Biochemist: A phenylalanine sits in a loop at this site on a PHP domain protein from Sutterellaceae. The target sequence is: MRIDLHVHSSASDGVFSPAEVVRKAHANGVEVLALTDHDTVSGLKEARKEAEKLGMRFIDGVELSVSWGGRTIHVVSLGPKKFEPYRELSEKLSKQRDLRARTIASKFDAMGIYNTYEQALELAGNGLNLSRRHFALALVQRGTVGTEDEAFEKYLRDEGPAFVKTQWMTLPEAMRFIRETEGVAVVAHPGRYNFAAPLTTIDLLEEFKALGGDAIEVTTGSHFEAENERYTRVALNMGFLASTGSDFHGCKPGRPEPGLQEPLPDYLPTVLDLLKDR

The 68-residue minibinder that serves as our first baseline is: MREEDLEELAERLHIEFTRYKRKRRERGEPPPDPEESLKYLLKVFYGWMDQNFGYEDEDGYDWESLLR

This is the structural model for those sequences.
Amino acid sequence: MRIDLHVHSSASDGVFSPAEVVRKAHANGVEVLALTDHDTVSGLKEARKEAEKLGMRFIDGVELSVSWGGRTIHVVSLGPKKFEPYRELSEKLSKQRDLRARTIASKFDAMGIYNTYEQALELAGNGLNLSRRHFALALVQRGTVGTEDEAFEKYLRDEGPAFVKTQWMTLPEAMRFIRETEGVAVVAHPGRYNFAAPLTTIDLLEEFKALGGDAIEVTTGSHFEAENERYTRVALNMGFLASTGSDFHGCKPGRPEPGLQEPLPDYLPTVLDLLKDR
Amino acid sequence: MREEDLEELAERLHIEFTRYKRKRRERGEPPPDPEESLKYLLKVFYGWMDQNFGYEDEDGYDWESLLR
Repeated sequence: MRIDLHVHSSASDGVFSPAEVVRKAHANGVEVLALTDHDTVSGLKEARKEAEKLGMRFIDGVELSVSWGGRTIHVVSLGPKKFEPYRELSEKLSKQRDLRARTIASKFDAMGIYNTYEQALELAGNGLNLSRRHFALALVQRGTVGTEDEAFEKYLRDEGPAFVKTQWMTLPEAMRFIRETEGVAVVAHPGRYNFAAPLTTIDLLEEFKALGGDAIEVTTGSHFEAENERYTRVALNMGFLASTGSDFHGCKPGRPEPGLQEPLPDYLPTVLDLLKDR
Repeated sequence: MREEDLEELAERLHIEFTRYKRKRRERGEPPPDPEESLKYLLKVFYGWMDQNFGYEDEDGYDWESLLR
């Protein structure tokens, strides 16, 4: 059985529409798909409609952004049954992103680089989802730097003079949100996190399990093979169900298309065991 | 992009390629030929660059422009 429980669409940061992602998954032989856009459920209706048209099993999903250990981590909610809380979450996150962007602009003002918020907003088009890239593009457009790489190197890189850390909900808050919406919780791509000593990803997973966490991603397009092997053992040792997904955002060299990530080992219990009625 | 980023990339390439060769040997497969080796290294390169500099939620940048 080919499954993909982690894909992105244009509802968040993916290149293709929800329906296009479903069609790509179907063309690759995916039998069970979950659409898991960042912090939104807005793409689910379109994706489900296309999956039903194609006779593909579709599971509703969302990838929640979570602050833990001074870093951003992601917890996927699979099969939520209540969607109204996501409107409030979306409003809160939009406000937080705008506050972050205004703070970035304030840091540029302190350096004598003015009007960066307005310039970044113009480059974002219709969105209020301003990011570091929009500021980098603004700096290139105004000639302050020659390239986006220079903008990040000089100003916007992690810990740079214009960097502002995004504040997300805490892990306990995220787990409560998932339970309130009746989803199944999955820590996404645990091999990608790099915490400052003495914190480790195992510390994260211990807290996640203590909070009632159900599963971890074992094989994912966002792991190298070494991490896939490591988290196979971690899932067994800690008693997690295994999840898997491509983490597809668009067609890129060396990245799997939907369903084409390394398959789960046959002997792992899967998160689908909790999703039979979804 | 900083020199320390490039050193981390070089280390990642080494680790992943060493593992790739070991896994093939454990499966009884011949060592990868030059074409197979380059394809694998490019896969690791693009994956690493995308994870560290890509513009997911537009919060990174167009790192591919450095190759043009």

Structural biologist: That residue is the target's Phe224. Every structure and binding effect we discuss is inferred by computation, not measured.

Biochemist: Each variant is compared with the baseline, the best binder so far. What happens with Tyr46 to His plus Glu56 to Gln?

Structural biologist: The pair underperforms in silico. In the baseline, Tyr46 in helix 2 rests on target Pro253, and loop residue Glu56 on target His249. The variant cannot be placed reliably, and neither substitution can be blamed alone.

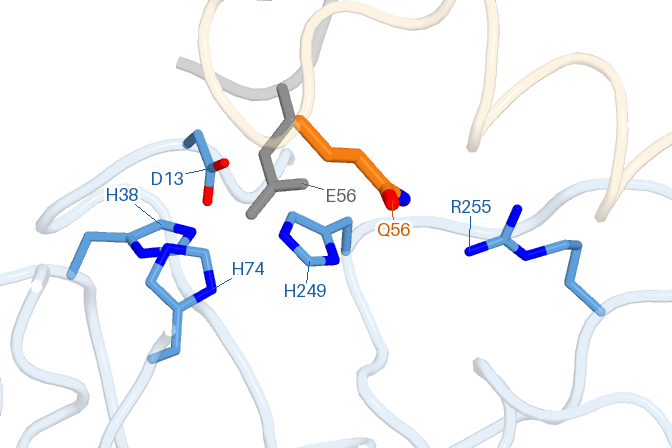
Glu56 to Gln, with the old side chain gray, the new one orange, and target residues including His249 and Arg255 blue. Each close-up shows one of several predicted models, with close polar atoms joined by dashes; the discussion ignores those that don't recur across predictions.

Biochemist: And Trp48 to Leu with Asp59 to Ile?

Structural biologist: They are predicted to destabilize the complex. Trp48 in helix 2 contacts target Phe224, while loop residue Asp59 forms salt bridges with target Arg100 and Arg132. Losing aromatic surface or charge could matter, but the new pose is uncertain.

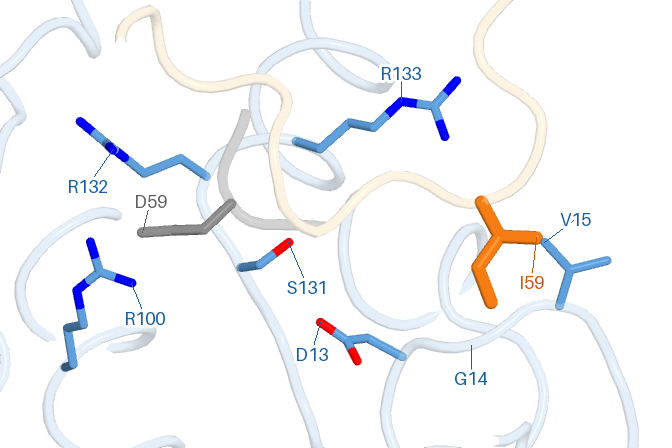
Asp59 to Ile, overlaid on the baseline pose near target Arg100 and Arg132.

Biochemist: What about Arg2 to Lys?

Structural biologist: It performs about the same in silico. This loop position loses its salt bridge to target Glu153, which therefore seems dispensable. Arg2 stays.

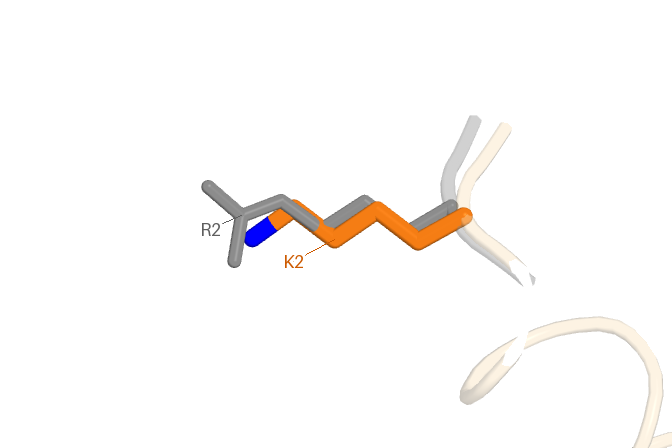
Arg2 to Lys, with the old binder overlaid on the new pose and no target residue nearby.

Biochemist: Glu16 to Leu together with Glu56 to Leu?

Structural biologist: That variant is far less likely to bind, by the model. Glu16 in helix 1 originally lies against target Phe224, and Glu56 against target His249. Both acids become hydrophobic, and no dependable pose shows which change matters.

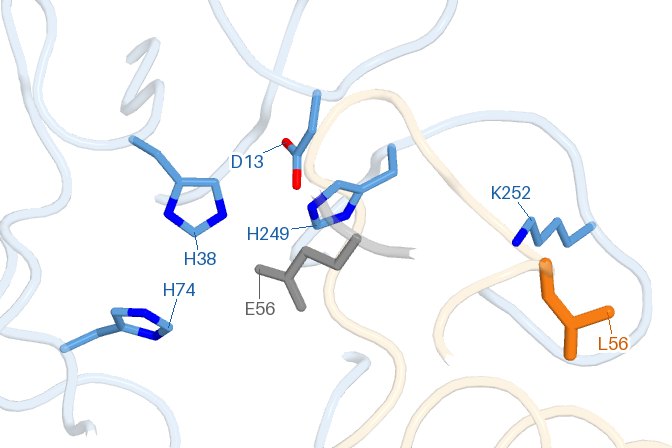
Glu56 to Leu, overlaid on the baseline pose near target His249 and Lys252.

Biochemist: How does Lys23 to Arg fare?

Structural biologist: Predicted stability is essentially unchanged. Either positive side chain reaches from helix 1 to pair with target Glu229, and the baseline keeps lysine.

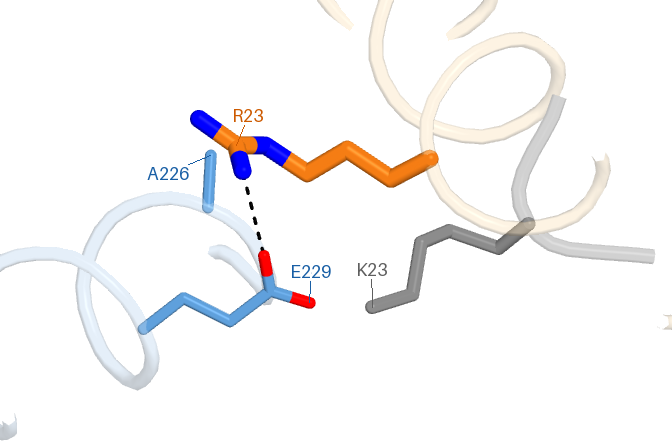
Lys23 to Arg beside target Ala226 and Glu229.

Biochemist: And Asp50 to Glu?

Structural biologist: It roughly ties the baseline in silico and is not kept. The helix 2 aspartate only grazes target Lys252, whereas the longer glutamate bridges to target Arg192, Lys252 and Arg255. However, the pose shifts and contacts with target Asp149 and Glu153 are lost, perhaps offsetting the gain.

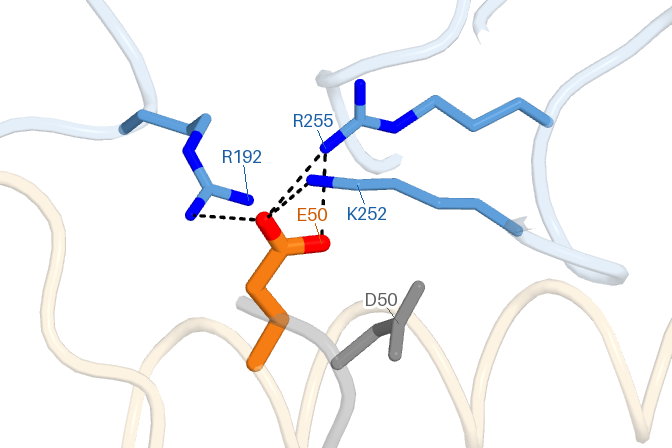
Asp50 to Glu with target Arg192, Lys252 and Arg255.

Biochemist: What does Glu58 to Ile do?

Structural biologist: It is predicted to destabilize the complex greatly. This loop glutamate merely brushes target Ser131, and the variant has no trustworthy placement, so the contacts leave the loss unexplained.

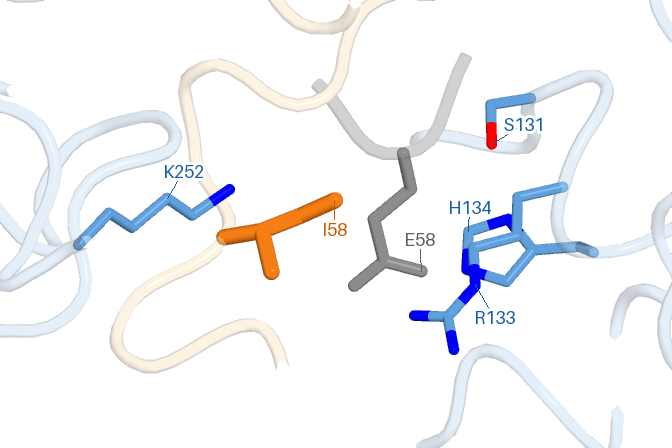
Glu58 to Ile, overlaid on the baseline pose near target Ser131 and Arg133.

Biochemist: Tyr46 to Leu with Asp59 to Ser?

Structural biologist: This combination underperforms in silico, with its pose unresolved. Leucine removes the ring beside target Pro253, and serine lacks the charge that pairs with target Arg100 and Arg132. Either could contribute.

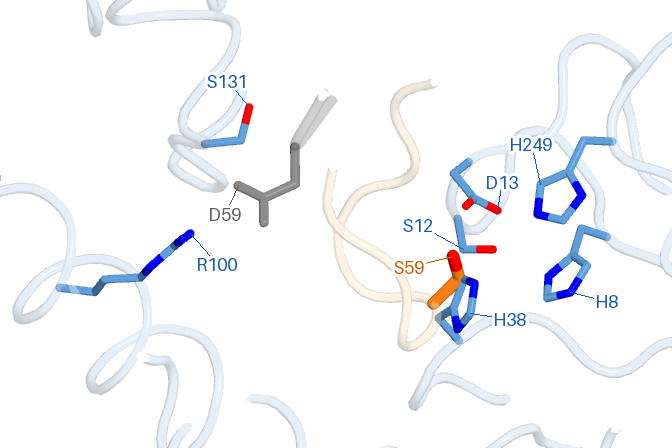
Asp59 to Ser, overlaid on the baseline pose near target Arg100 and Ser131.

Biochemist: What about Tyr55 to Pro?

Structural biologist: It outperforms in silico and becomes the baseline. The tyrosine has no consistent target contact, and proline only skims target Lys252. Elsewhere, binder Arg22 gains a salt bridge to target Glu229. Proline restricts the backbone, so it may help hold this acidic loop in a useful shape.

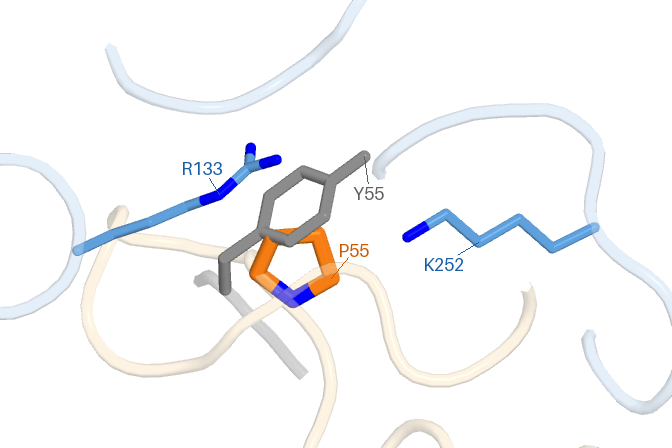
Tyr55 to Pro with target Arg133 and Lys252.

Biochemist: And Tyr46 to Leu alone?

Structural biologist: By the model, it is less likely to bind. Leucine scarcely reaches target Pro253, and the binder shifts. Aromatic rings often stack well on proline, which may be what is missing.

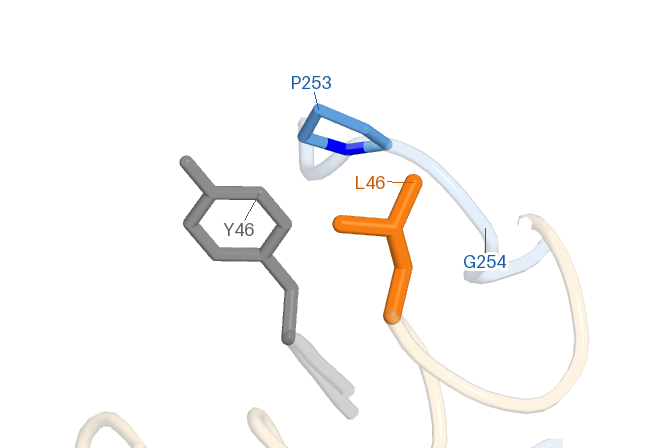
Tyr46 to Leu beside target Pro253 and Gly254.

Biochemist: How about Arg12 to Thr?

Structural biologist: That is predicted to destabilize the complex. From helix 1, arginine lies along target Phe224 and pairs with target Glu227. Short, neutral threonine loses the salt bridge and most of the packing, plausibly explaining both the decline and a shifted pose.

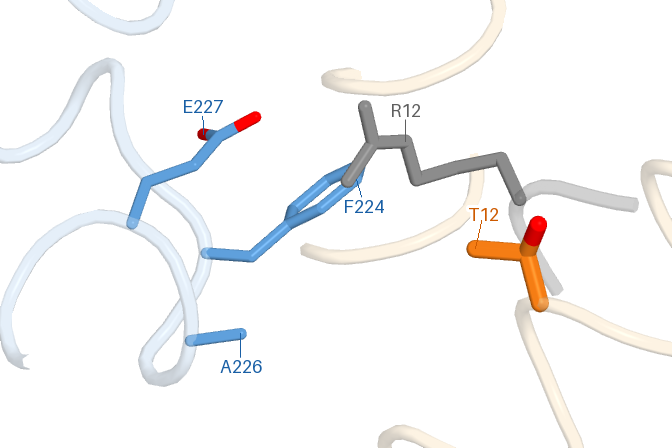
Arg12 to Thr near target Phe224 and Glu227.

Biochemist: Glu58 to Arg?

Structural biologist: It underperforms badly in silico, without a reliable pose. In this baseline, Glu58 hydrogen-bonds to target Ser131 through its backbone, which does not explain a side-chain preference. Since isoleucine also fares poorly, the loop may need the acid.

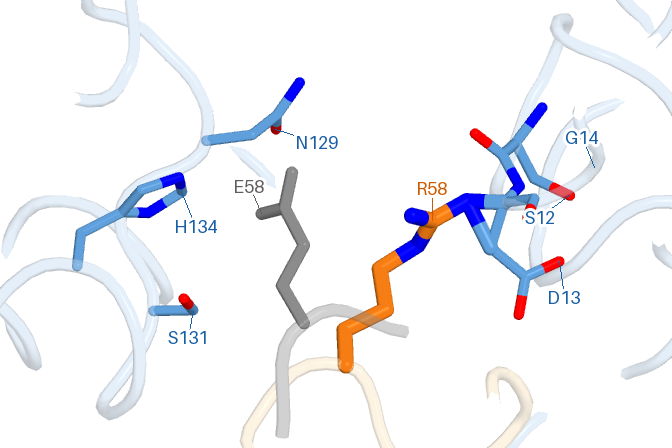
Glu58 to Arg near target Asp13 and Ser131.

Biochemist: What comes of Arg19 to Ile?

Structural biologist: The model makes it far more likely to bind, and it becomes the baseline. Arginine in helix 1 contacts target Ala226 and bridges to target Glu229. Isoleucine gives up that bridge but nestles against target Glu225 and Ala226, and binder Glu16 also gains packing on that glutamate. A compact hydrophobic group may simply fit this helix surface better.

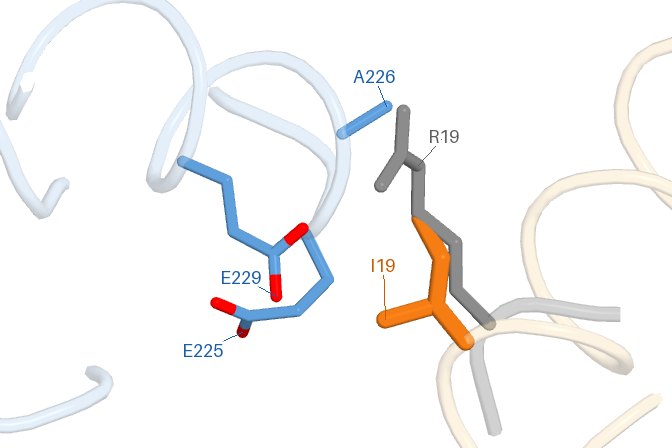
Arg19 to Ile with target Glu225, Ala226 and Glu229.

Biochemist: And Gly47 to Leu plus Gln51 to Arg?

Structural biologist: Together they are predicted to stabilize the complex, and both enter the baseline. In helix 2, leucine covers target Ser222, His223 and Phe224, where glycine offers little contact. Arginine retains glutamine's packing on target Arg192 and Phe224 and its hydrogen bond to the Ser222 backbone. It adds another to the target's Gly191 backbone and pairs with target Glu227, which binder Arg12 releases as the pose shifts. The credit cannot be divided.

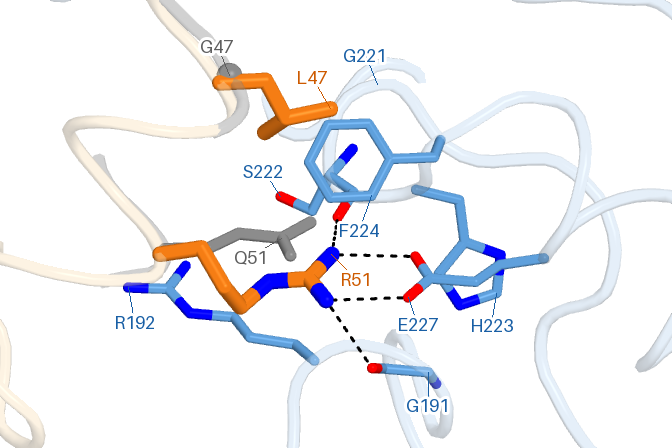
Gly47 to Leu and Gln51 to Arg near target Ser222, Phe224 and Glu227, with the old binder overlaid on the new pose.

Biochemist: What about Tyr46 to Phe?

Structural biologist: It is about as likely to bind, by the model, so tyrosine stays. Phenylalanine loses contact with target Gly254 but still rests on Pro253. Given the leucine result, the ring seems more important than the hydroxyl.

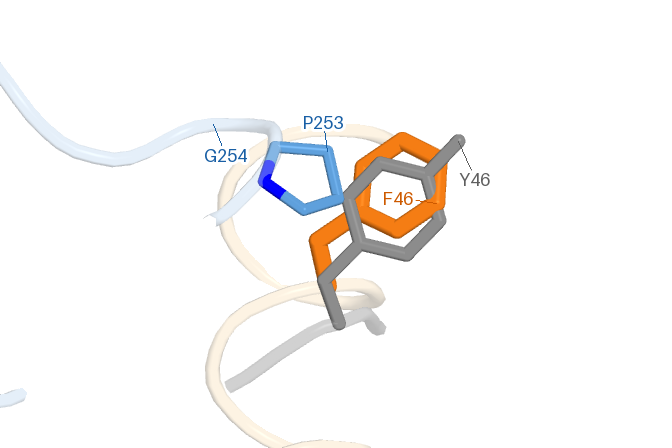
Tyr46 to Phe beside target Pro253 and Gly254.

Biochemist: And Gly60 to Lys?

Structural biologist: It makes little difference in silico and is not adopted. The loop glycine lightly touches target Arg132 and Phe152, while lysine finds no lasting partner in a shifted pose.

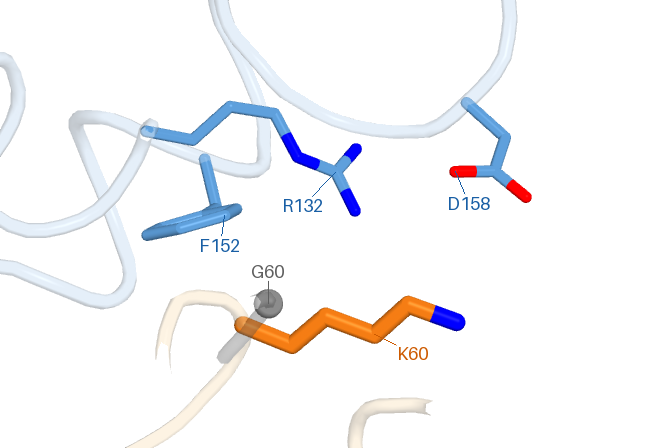
Gly60 to Lys with target Arg132, Phe152 and Asp158.

Biochemist: Which design comes out best overall?

Structural biologist: The one carrying Arg19 to Ile, Gly47 to Leu, Gln51 to Arg and Tyr55 to Pro. It far outperforms the start in silico, with a confidently predicted interface. Its sequence is: MREEDLEELAERLHIEFTIYKRKRRERGEPPPDPEESLKYLLKVFYLWMDRNFGPEDEDGYDWESLLR

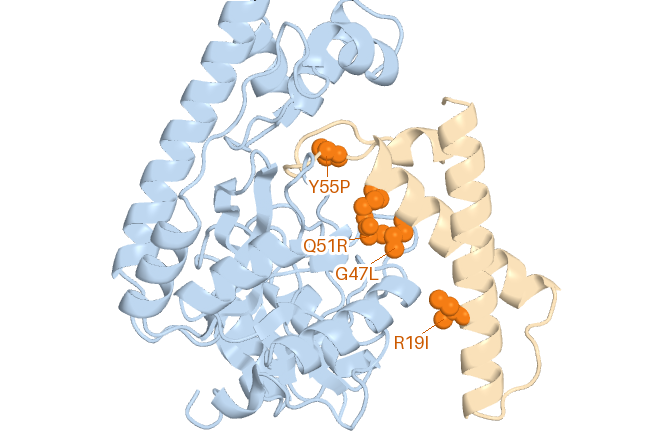
The final complex, with the target pale blue, the binder pale orange and the substituted side chains as orange spheres.

Biochemist: So what does this target want from a binder?

Structural biologist: The predictions favor surrounding target Phe224, here with binder Arg12, Glu16, Val44, Leu47, Trp48 and Arg51. On the binder, they favor compact, hydrophobic isoleucine at 19, an aromatic ring at 46 against target Pro253, and leucine at 47 jointly with arginine at 51. In the loop, they favor proline at 55, glutamate at 58 and probably an acid at 59 facing target Arg100 and Arg132, though that position only changes alongside others.

They argue against shortening Arg12 to threonine, removing the ring at 46, or making position 58 hydrophobic or positive. Extra salt bridges alone are no guarantee of better predicted binding.